A nanobody against an archaeal MoaD/ThiS family protein

A tryptophan, the first of an adjacent pair on a short helix, marks the site considered here on a MoaD/ThiS family protein from Candidatus Hadarchaeia. The binder is a 119-residue nanobody. All structures and outcomes are computed, with each effect inferred by comparing predicted interfaces, and none is measured.

Target sequence: MVKIEARYLLMFYRYTNKWKEMIELGKERPTVRDFIEELRKRYGQKIIDALIDPKTGDVRYEPDLAEGKKAVRILLNGRMIWWLKGLDTELKDGDVIQLFG

Starting nanobody: QVQLQESGGGLVQAGGSLRLSCAASGTTFKIYIDGWYRQAPGKQREWVAGIVNFGSTDYADFVKGRFTISRDNAKNTVFLQMNSLKPEDTAVYYCNRRDIRHPSRQGPWGKGTQVTVSS

Here is the predicted structure of the unmutated complex.
Amino acid sequence: MVKIEARYLLMFYRYTNKWKEMIELGKERPTVRDFIEELRKRYGQKIIDALIDPKTGDVRYEPDLAEGKKAVRILLNGRMIWWLKGLDTELKDGDVIQLFG
Amino acid sequence: QVQLQESGGGLVQAGGSLRLSCAASGTTFKIYIDGWYRQAPGKQREWVAGIVNFGSTDYADFVKGRFTISRDNAKNTVFLQMNSLKPEDTAVYYCNRRDIRHPSRQGPWGKGTQVTVSS
Repeated sequence: MVKIEARYLLMFYRYTNKWKEMIELGKERPTVRDFIEELRKRYGQKIIDALIDPKTGDVRYEPDLAEGKKAVRILLNGRMIWWLKGLDTELKDGDVIQLFG
Repeated sequence: QVQLQESGGGLVQAGGSLRLSCAASGTTFKIYIDGWYRQAPGKQREWVAGIVNFGSTDYADFVKGRFTISRDNAKNTVFLQMNSLKPEDTAVYYCNRRDIRHPSRQGPWGKGTQVTVSS
């Protein structure tokens, strides 16, 4: 059981109605992808549409002006996940994930 | 597709400096991440520093402000300025470019450039 702190900044506050929450992930070696699936369960597809670019299947790092979608940044313990393994980055107990949009 | 060529390695005394170059050709990604990595004998390859083509940078903790990554967009070249070198910096250094849309994909790897720091 891995417990992480999720922090919701800018537009992500509006999707969740909170600045932060603790999230437990039951998988033995969960990843950022597993965390995002948990967000889908809690907040529905709308938060996924904001987070994930359907064309790539990865984080919406670039804006989509035609669809009105903002660029998204995800930090793990203050470091952008793109320096790590992106969505495949493994999470540890006590990690802090920040979502900016 | 992109091809990368590392250069600038060599033998240097502890406390010295080296500047590594990574010349890229054939780049097609709109937004990409360049990184320097190193691999010492018997160890796994480890990330050293990164730069996104729009300028954002980050460094592994073990460099502690001794290394600086930069780029020259006109030459499509990424640099690693390595100062205050230590014997533990001895390794083959590699550069690698990743599409930001698939940051978990790393490789293919080039031959690298050997850095040897004598005590």

Numbering runs sequentially along each chain and follows no antibody scheme. At the start, binder I33, W47 and V52 lie against the target's W82–W83 pair, while binder D58 and D61 form salt bridges with target R79. In CDR3, R98 hydrogen-bonds to the backbone of target W82 and L84. Every mutation is made in the binder, on the best design so far, called the incumbent.

1. The S56D+I100L variant is predicted to bind far more weakly than the starting design. Previously, S56 in CDR2 grazes target W83, and I100 in CDR3 rests against target Y61 and W82. The variant has no reliable pose, so neither mutation can be singled out.

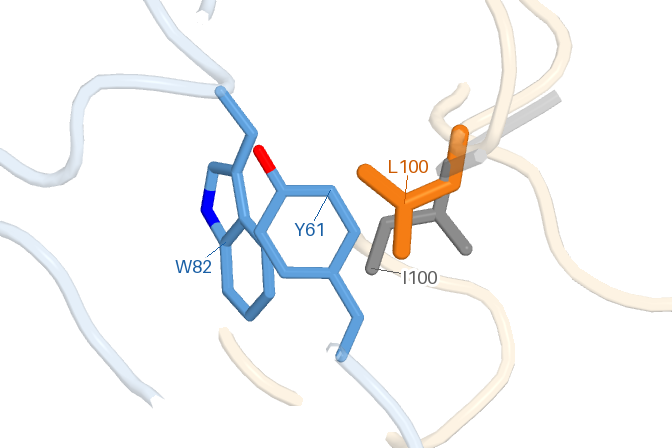
I100L beside target Y61 and W82, with the old side chain gray, the new one orange and target residues blue. The close-ups each come from a single predicted structure, whose polar contacts are dashed; the description keeps to bonds found in a majority of the models.

2. I100L+P103I probably makes a better binder. Both CDR3 positions keep their contacts with target Y61 and W82, aromatic surfaces that suit aliphatic side chains. Replacing proline frees a backbone NH, and I103 now makes a backbone hydrogen bond to target D58. Binder S104 leaves target D88 and bonds to target D58 and the L87 backbone, while binder R101 loses contact with target T56. Both mutations are carried forward.

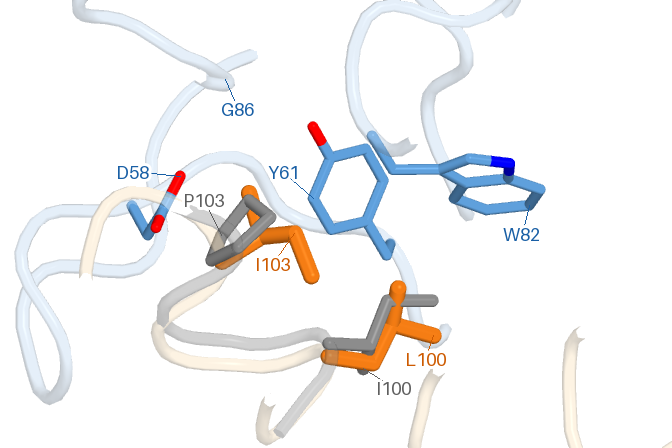
P103I and I100L with target D58, Y61, W82 and G86.

3. Q106E is likely to be very detrimental to binding, relative to the incumbent. Q106 in CDR3 only brushes target L84 and K85. Glutamate might be expected to suit the lysine, yet the variant cannot be placed with confidence, and the contacts offer no explanation.

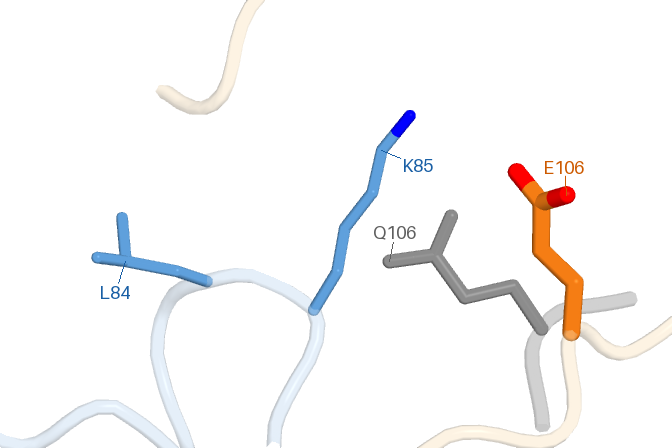
Q106E near target L84 and K85.

4. According to the model, F54Y+I103G greatly diminishes binding. F54 in CDR2 has no stable target contact, whereas I103 lies against target Y61 and W82. No dependable pose emerges. Glycine removes a hydrophobic side chain and loosens the loop, a plausible but unisolated cause.

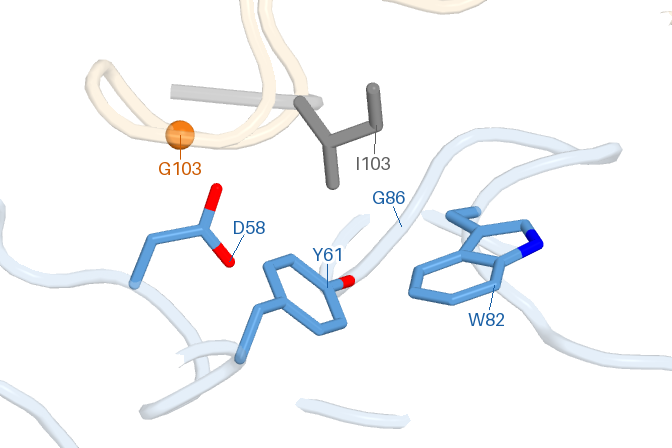
I103G with target D58, Y61, W82 and G86.

5. The modelled interaction of I31N+Q106E gains strength over the incumbent. In CDR1, a hydrophobic residue touching target E62 becomes an amide that hydrogen-bonds to it. Binder E106 settles against target K85, and binder L100 also reaches target E62. Only I31N separates this design from variant 3, so the effect of a mutation can depend sharply on its companions. This variant becomes the incumbent.

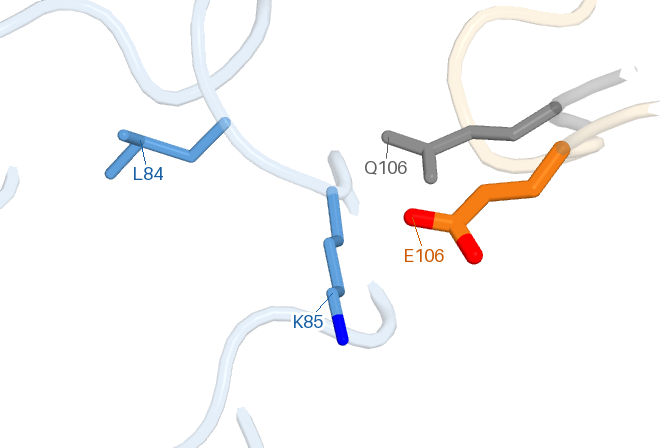
Q106E alongside target L84 and K85.

6. D58V+R101K probably gives a much worse binder. Binder D58 in CDR2 has a salt bridge to target R79 and a hydrogen bond to target W83; valine can make neither and merely skims W83. In CDR3, R101 has a backbone hydrogen bond to target T56 and a salt bridge to target E62, while lysine only touches E62. Either loss could be responsible.

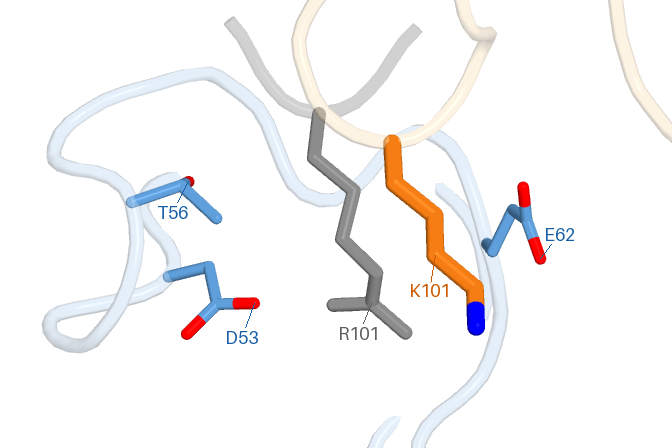
R101K with target D53, T56 and E62.

7. I103G+S104Y is likely to harm binding severely. G103 gives up isoleucine's contacts with target Y61 and W82 and its backbone bond to target D58. Y104 lies along target L84, K85 and G86, without serine's hydrogen bonds to target D58 and L87. The new surface contact apparently cannot compensate.

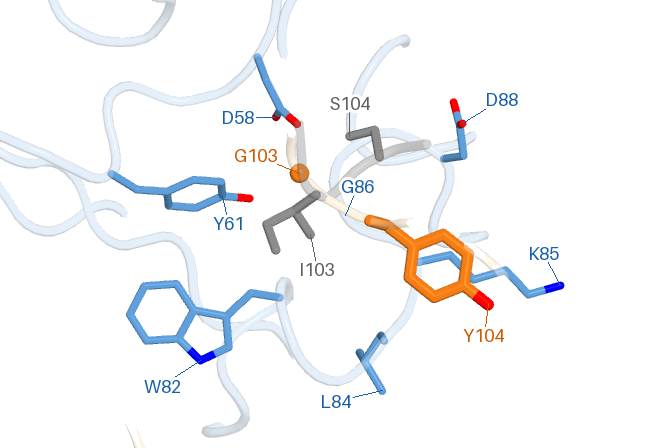
S104Y and I103G with target D58, Y61, W82, L84, K85, G86 and D88.

8. The model suggests that I103L sharply reduces binding. Leucine keeps the contacts with target D58, Y61 and W82, so the damage seems indirect. Binder S104 loses its backbone bond to target D58, binder D58 loses its bond to target W83, and binder K64 approaches the like-charged target R79. Isoleucine's β-branched shape may hold the loop in a way its isomer cannot.

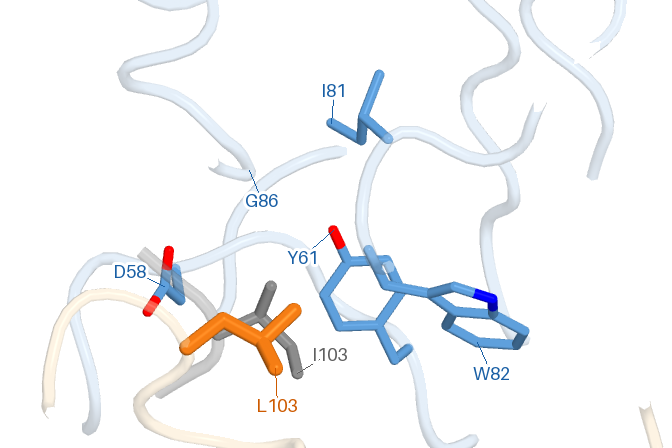
I103L among target D58, Y61, I81, W82 and G86.

9. The predicted interaction of N31L+H102R loses strength against the incumbent. L31 touches target E62 but cannot hydrogen-bond to it as asparagine does. In CDR3, H102 rests on target T56, whereas arginine makes only glancing contact with target K55, T56 and D58. Both positions appear to fit less well, and their shares cannot be separated.

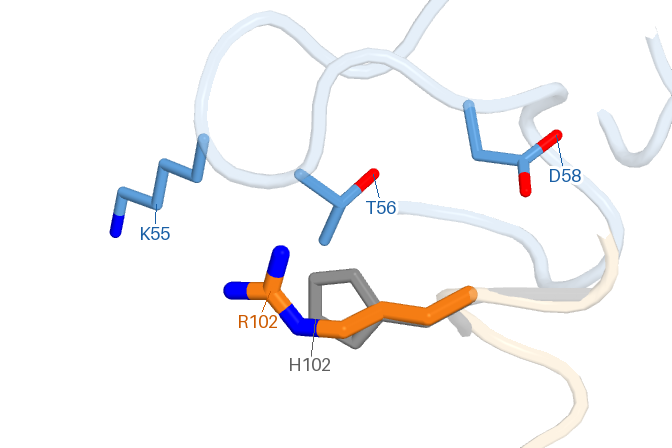
H102R near target K55, T56 and D58.

10. I103G+S104N is probably a far poorer binder, and its pose is uncertain. It removes the isoleucine that covers target Y61 and W82 and the serine that bonds to target D58 and L87. Every variant with G103 so far has fared badly, though always with a second mutation.

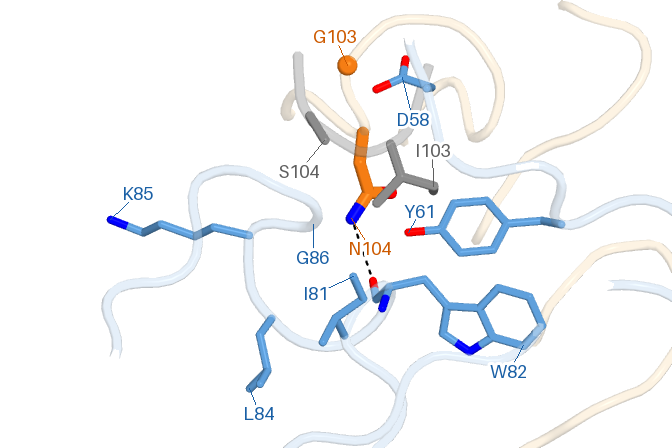
S104N and I103G with target D58, Y61, I81, W82, L84, K85 and G86.

11. T57I is likely to be neutral for binding. Threonine and isoleucine alike only graze target W83 from CDR2, so the added hydrophobicity presumably finds little to bury. The incumbent stays.

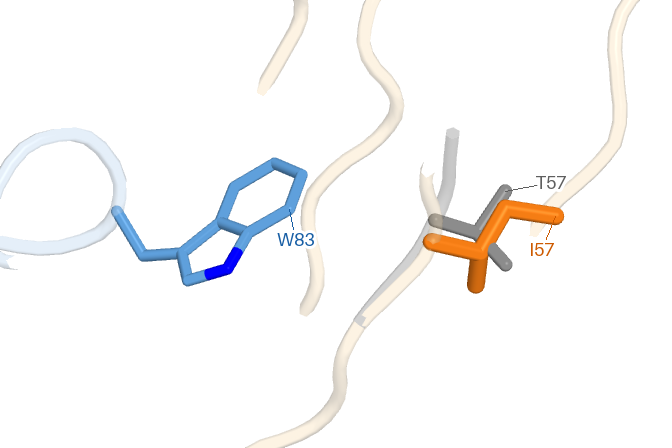
T57I near target W83.

12. By the model's account, R101Y+S104N weakens binding greatly. Y101 touches target T56 but lacks arginine's backbone bond to it and the salt bridge to target E62. N104 bonds to target D88 in place of D58 and L87. Binder H102 also loses target T56, and binder I103 loses target Y61, suggesting that the disturbance spreads along CDR3.

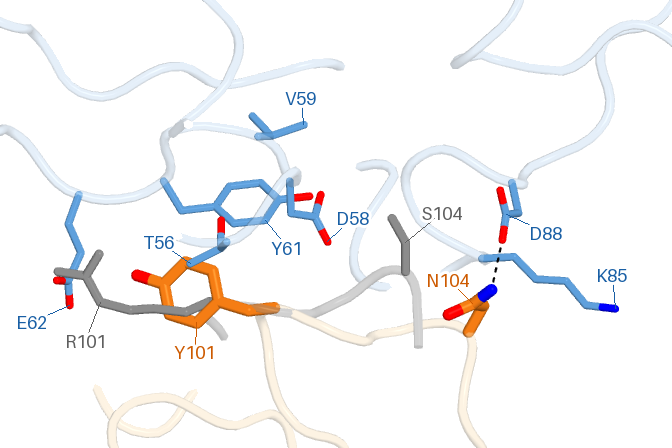
S104N and R101Y with target T56, D58, V59, Y61, E62, K85 and D88.

13. The computed interaction of E106I keeps about the strength of the incumbent. Isoleucine lies against target K85 as glutamate does, so a negative charge seems unnecessary here. Binder W47 gains a hydrogen bond to the target W83 backbone, while binder N31 loses its bond to target E62. The mutation is not retained.

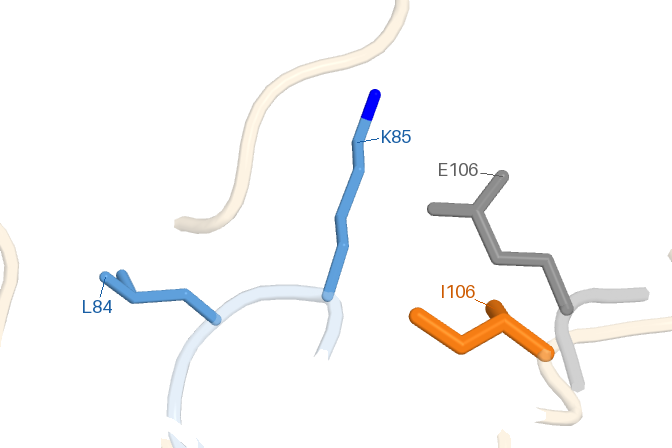
E106I beside target L84 and K85.

14. D58L+S104G probably yields a much weaker binder, with no trustworthy pose. Leucine cannot replace binder D58 in its salt bridge to target R79, and glycine lacks the hydroxyl that S104 offers the target's D58 and L87 region. Polar anchors in both CDR2 and CDR3 disappear together.

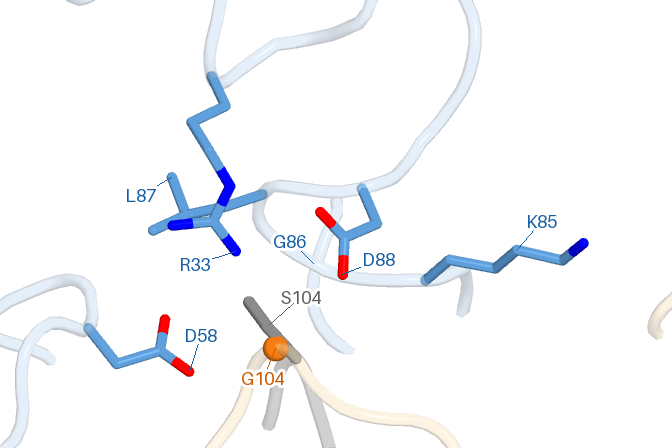
S104G, with the variant laid onto the earlier design's pose, near target R33, D58, K85, G86, L87 and D88.

15. R101Y+H102R is likely to be strongly detrimental. It replaces the residues that engage target T56 and E62, and the model finds no convincing arrangement. Moving the arginine one place along the loop does not appear to preserve its role.

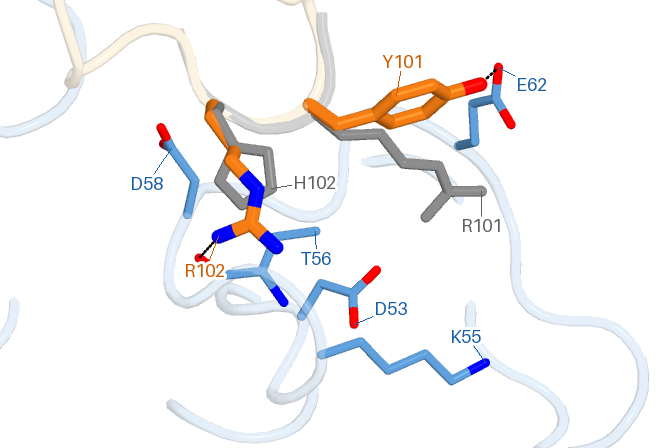
R101Y and H102R with target D53, K55, T56, D58 and E62.

16. The model indicates that S104Y greatly diminishes binding, leaving the pose unresolved. This variant isolates position 104. Serine hydrogen-bonds to target D58 and the L87 backbone at close range, and tyrosine probably carries its hydroxyl too far out to do the same.

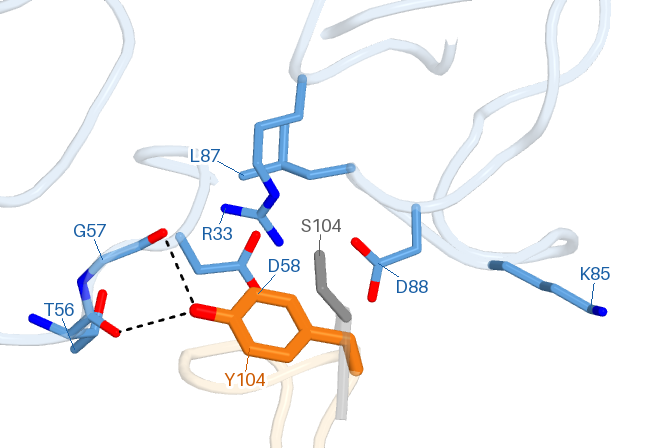
S104Y with target R33, T56, G57, D58, K85, L87 and D88.

17. The predicted interaction of F54S gains strength over the incumbent. Neither side chain holds a steady target contact, so the effect is presumably indirect. Binder Y37 gains a hydrogen bond to the target W83 backbone, binder I103 reaches target V59, and binder N31 trades its bond to target E62 for contact with Y61. Binder D58 loses its bond to target W83, and binder V52 leaves target W82. F54S is carried forward.

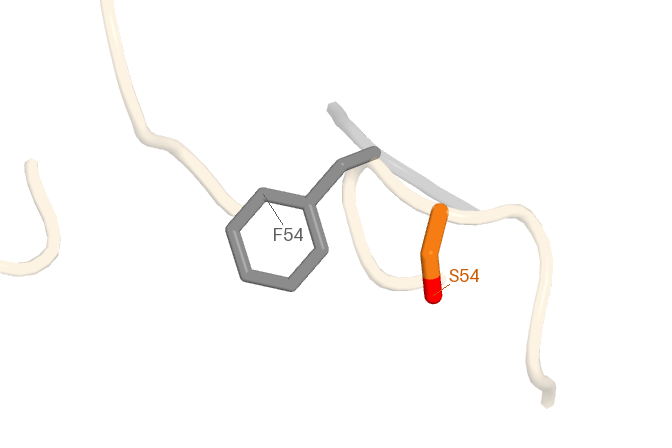
F54S, with no target residue close enough to be drawn.

18. I33F+R98L is probably a far worse binder, and no credible pose is found. I33 in CDR1 fits against both target tryptophans, where phenylalanine may be too bulky. Leucine cannot supply the hydrogen bonds from R98 to the backbone of target W82 and L84. Either could account for the result.

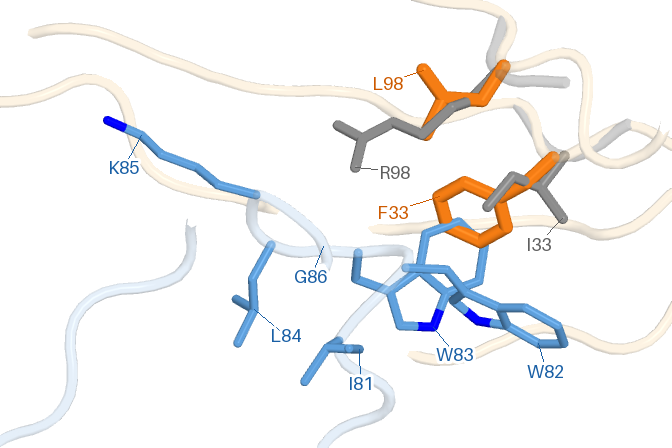
R98L and I33F, with the variant laid onto the earlier design's pose, near target I81, W82, W83, L84, K85 and G86.

19. N31L+I103R is likely to impair binding severely. Position 31 moves from target Y61 to E62. I103 nestles among target V59, I81, W82 and G86, whereas arginine only skirts target D58. The pose shifts, and binder Y37 and S104 lose their bonds to the backbone of target W83 and L87. A long, charged side chain probably suits this largely nonpolar niche poorly.

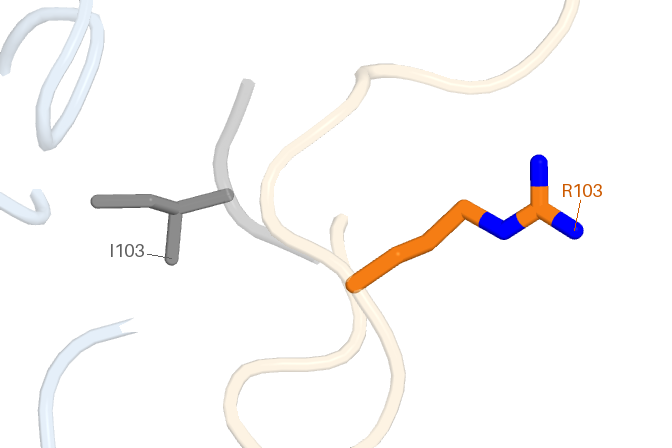
I103R, with the old binder laid onto the new pose and no target residue close enough to be drawn.

The best design is variant 17, which carries I31N+F54S+I100L+P103I+Q106E. Its interface is modelled with confidence, and it is predicted to bind far better than the start.

Final nanobody: QVQLQESGGGLVQAGGSLRLSCAASGTTFKNYIDGWYRQAPGKQREWVAGIVNSGSTDYADFVKGRFTISRDNAKNTVFLQMNSLKPEDTAVYYCNRRDLRHISREGPWGKGTQVTVSS

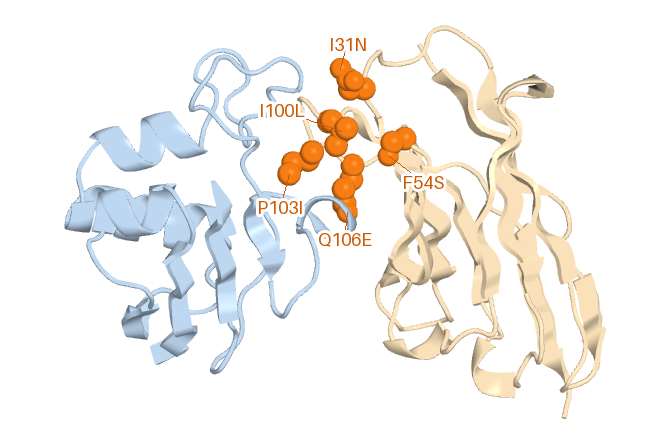
The final complex, with the target pale blue, the binder pale orange and side chains that differ from the start as orange spheres.

The predictions favor a binder that covers target W82, W83 and Y61 with hydrophobic side chains, here I33, W47, V52, L100 and I103. Position 103 appears to need isoleucine's shape in particular, along with a backbone able to bond to target D58. Around this core, the favored polar groups are a small hydroxyl at 104 for target D58 and L87, acids at binder 58 and 61 for target R79, and R98 and Y37 for the backbone of target W82 to L84. Support for binder D58 and R98 comes from paired mutations, and binder Y37, W47, V52 and D61 are never varied.

At the edges, the predictions favor asparagine at 31, serine over phenylalanine at 54, and keeping R101 and H102, while isoleucine is tolerated at 57 and 106. They argue against leucine at 103 and tyrosine at 104. With less certainty, they also disfavor glycine or arginine at 103, other replacements for S104, and hydrophobic substitutes for the charged anchors.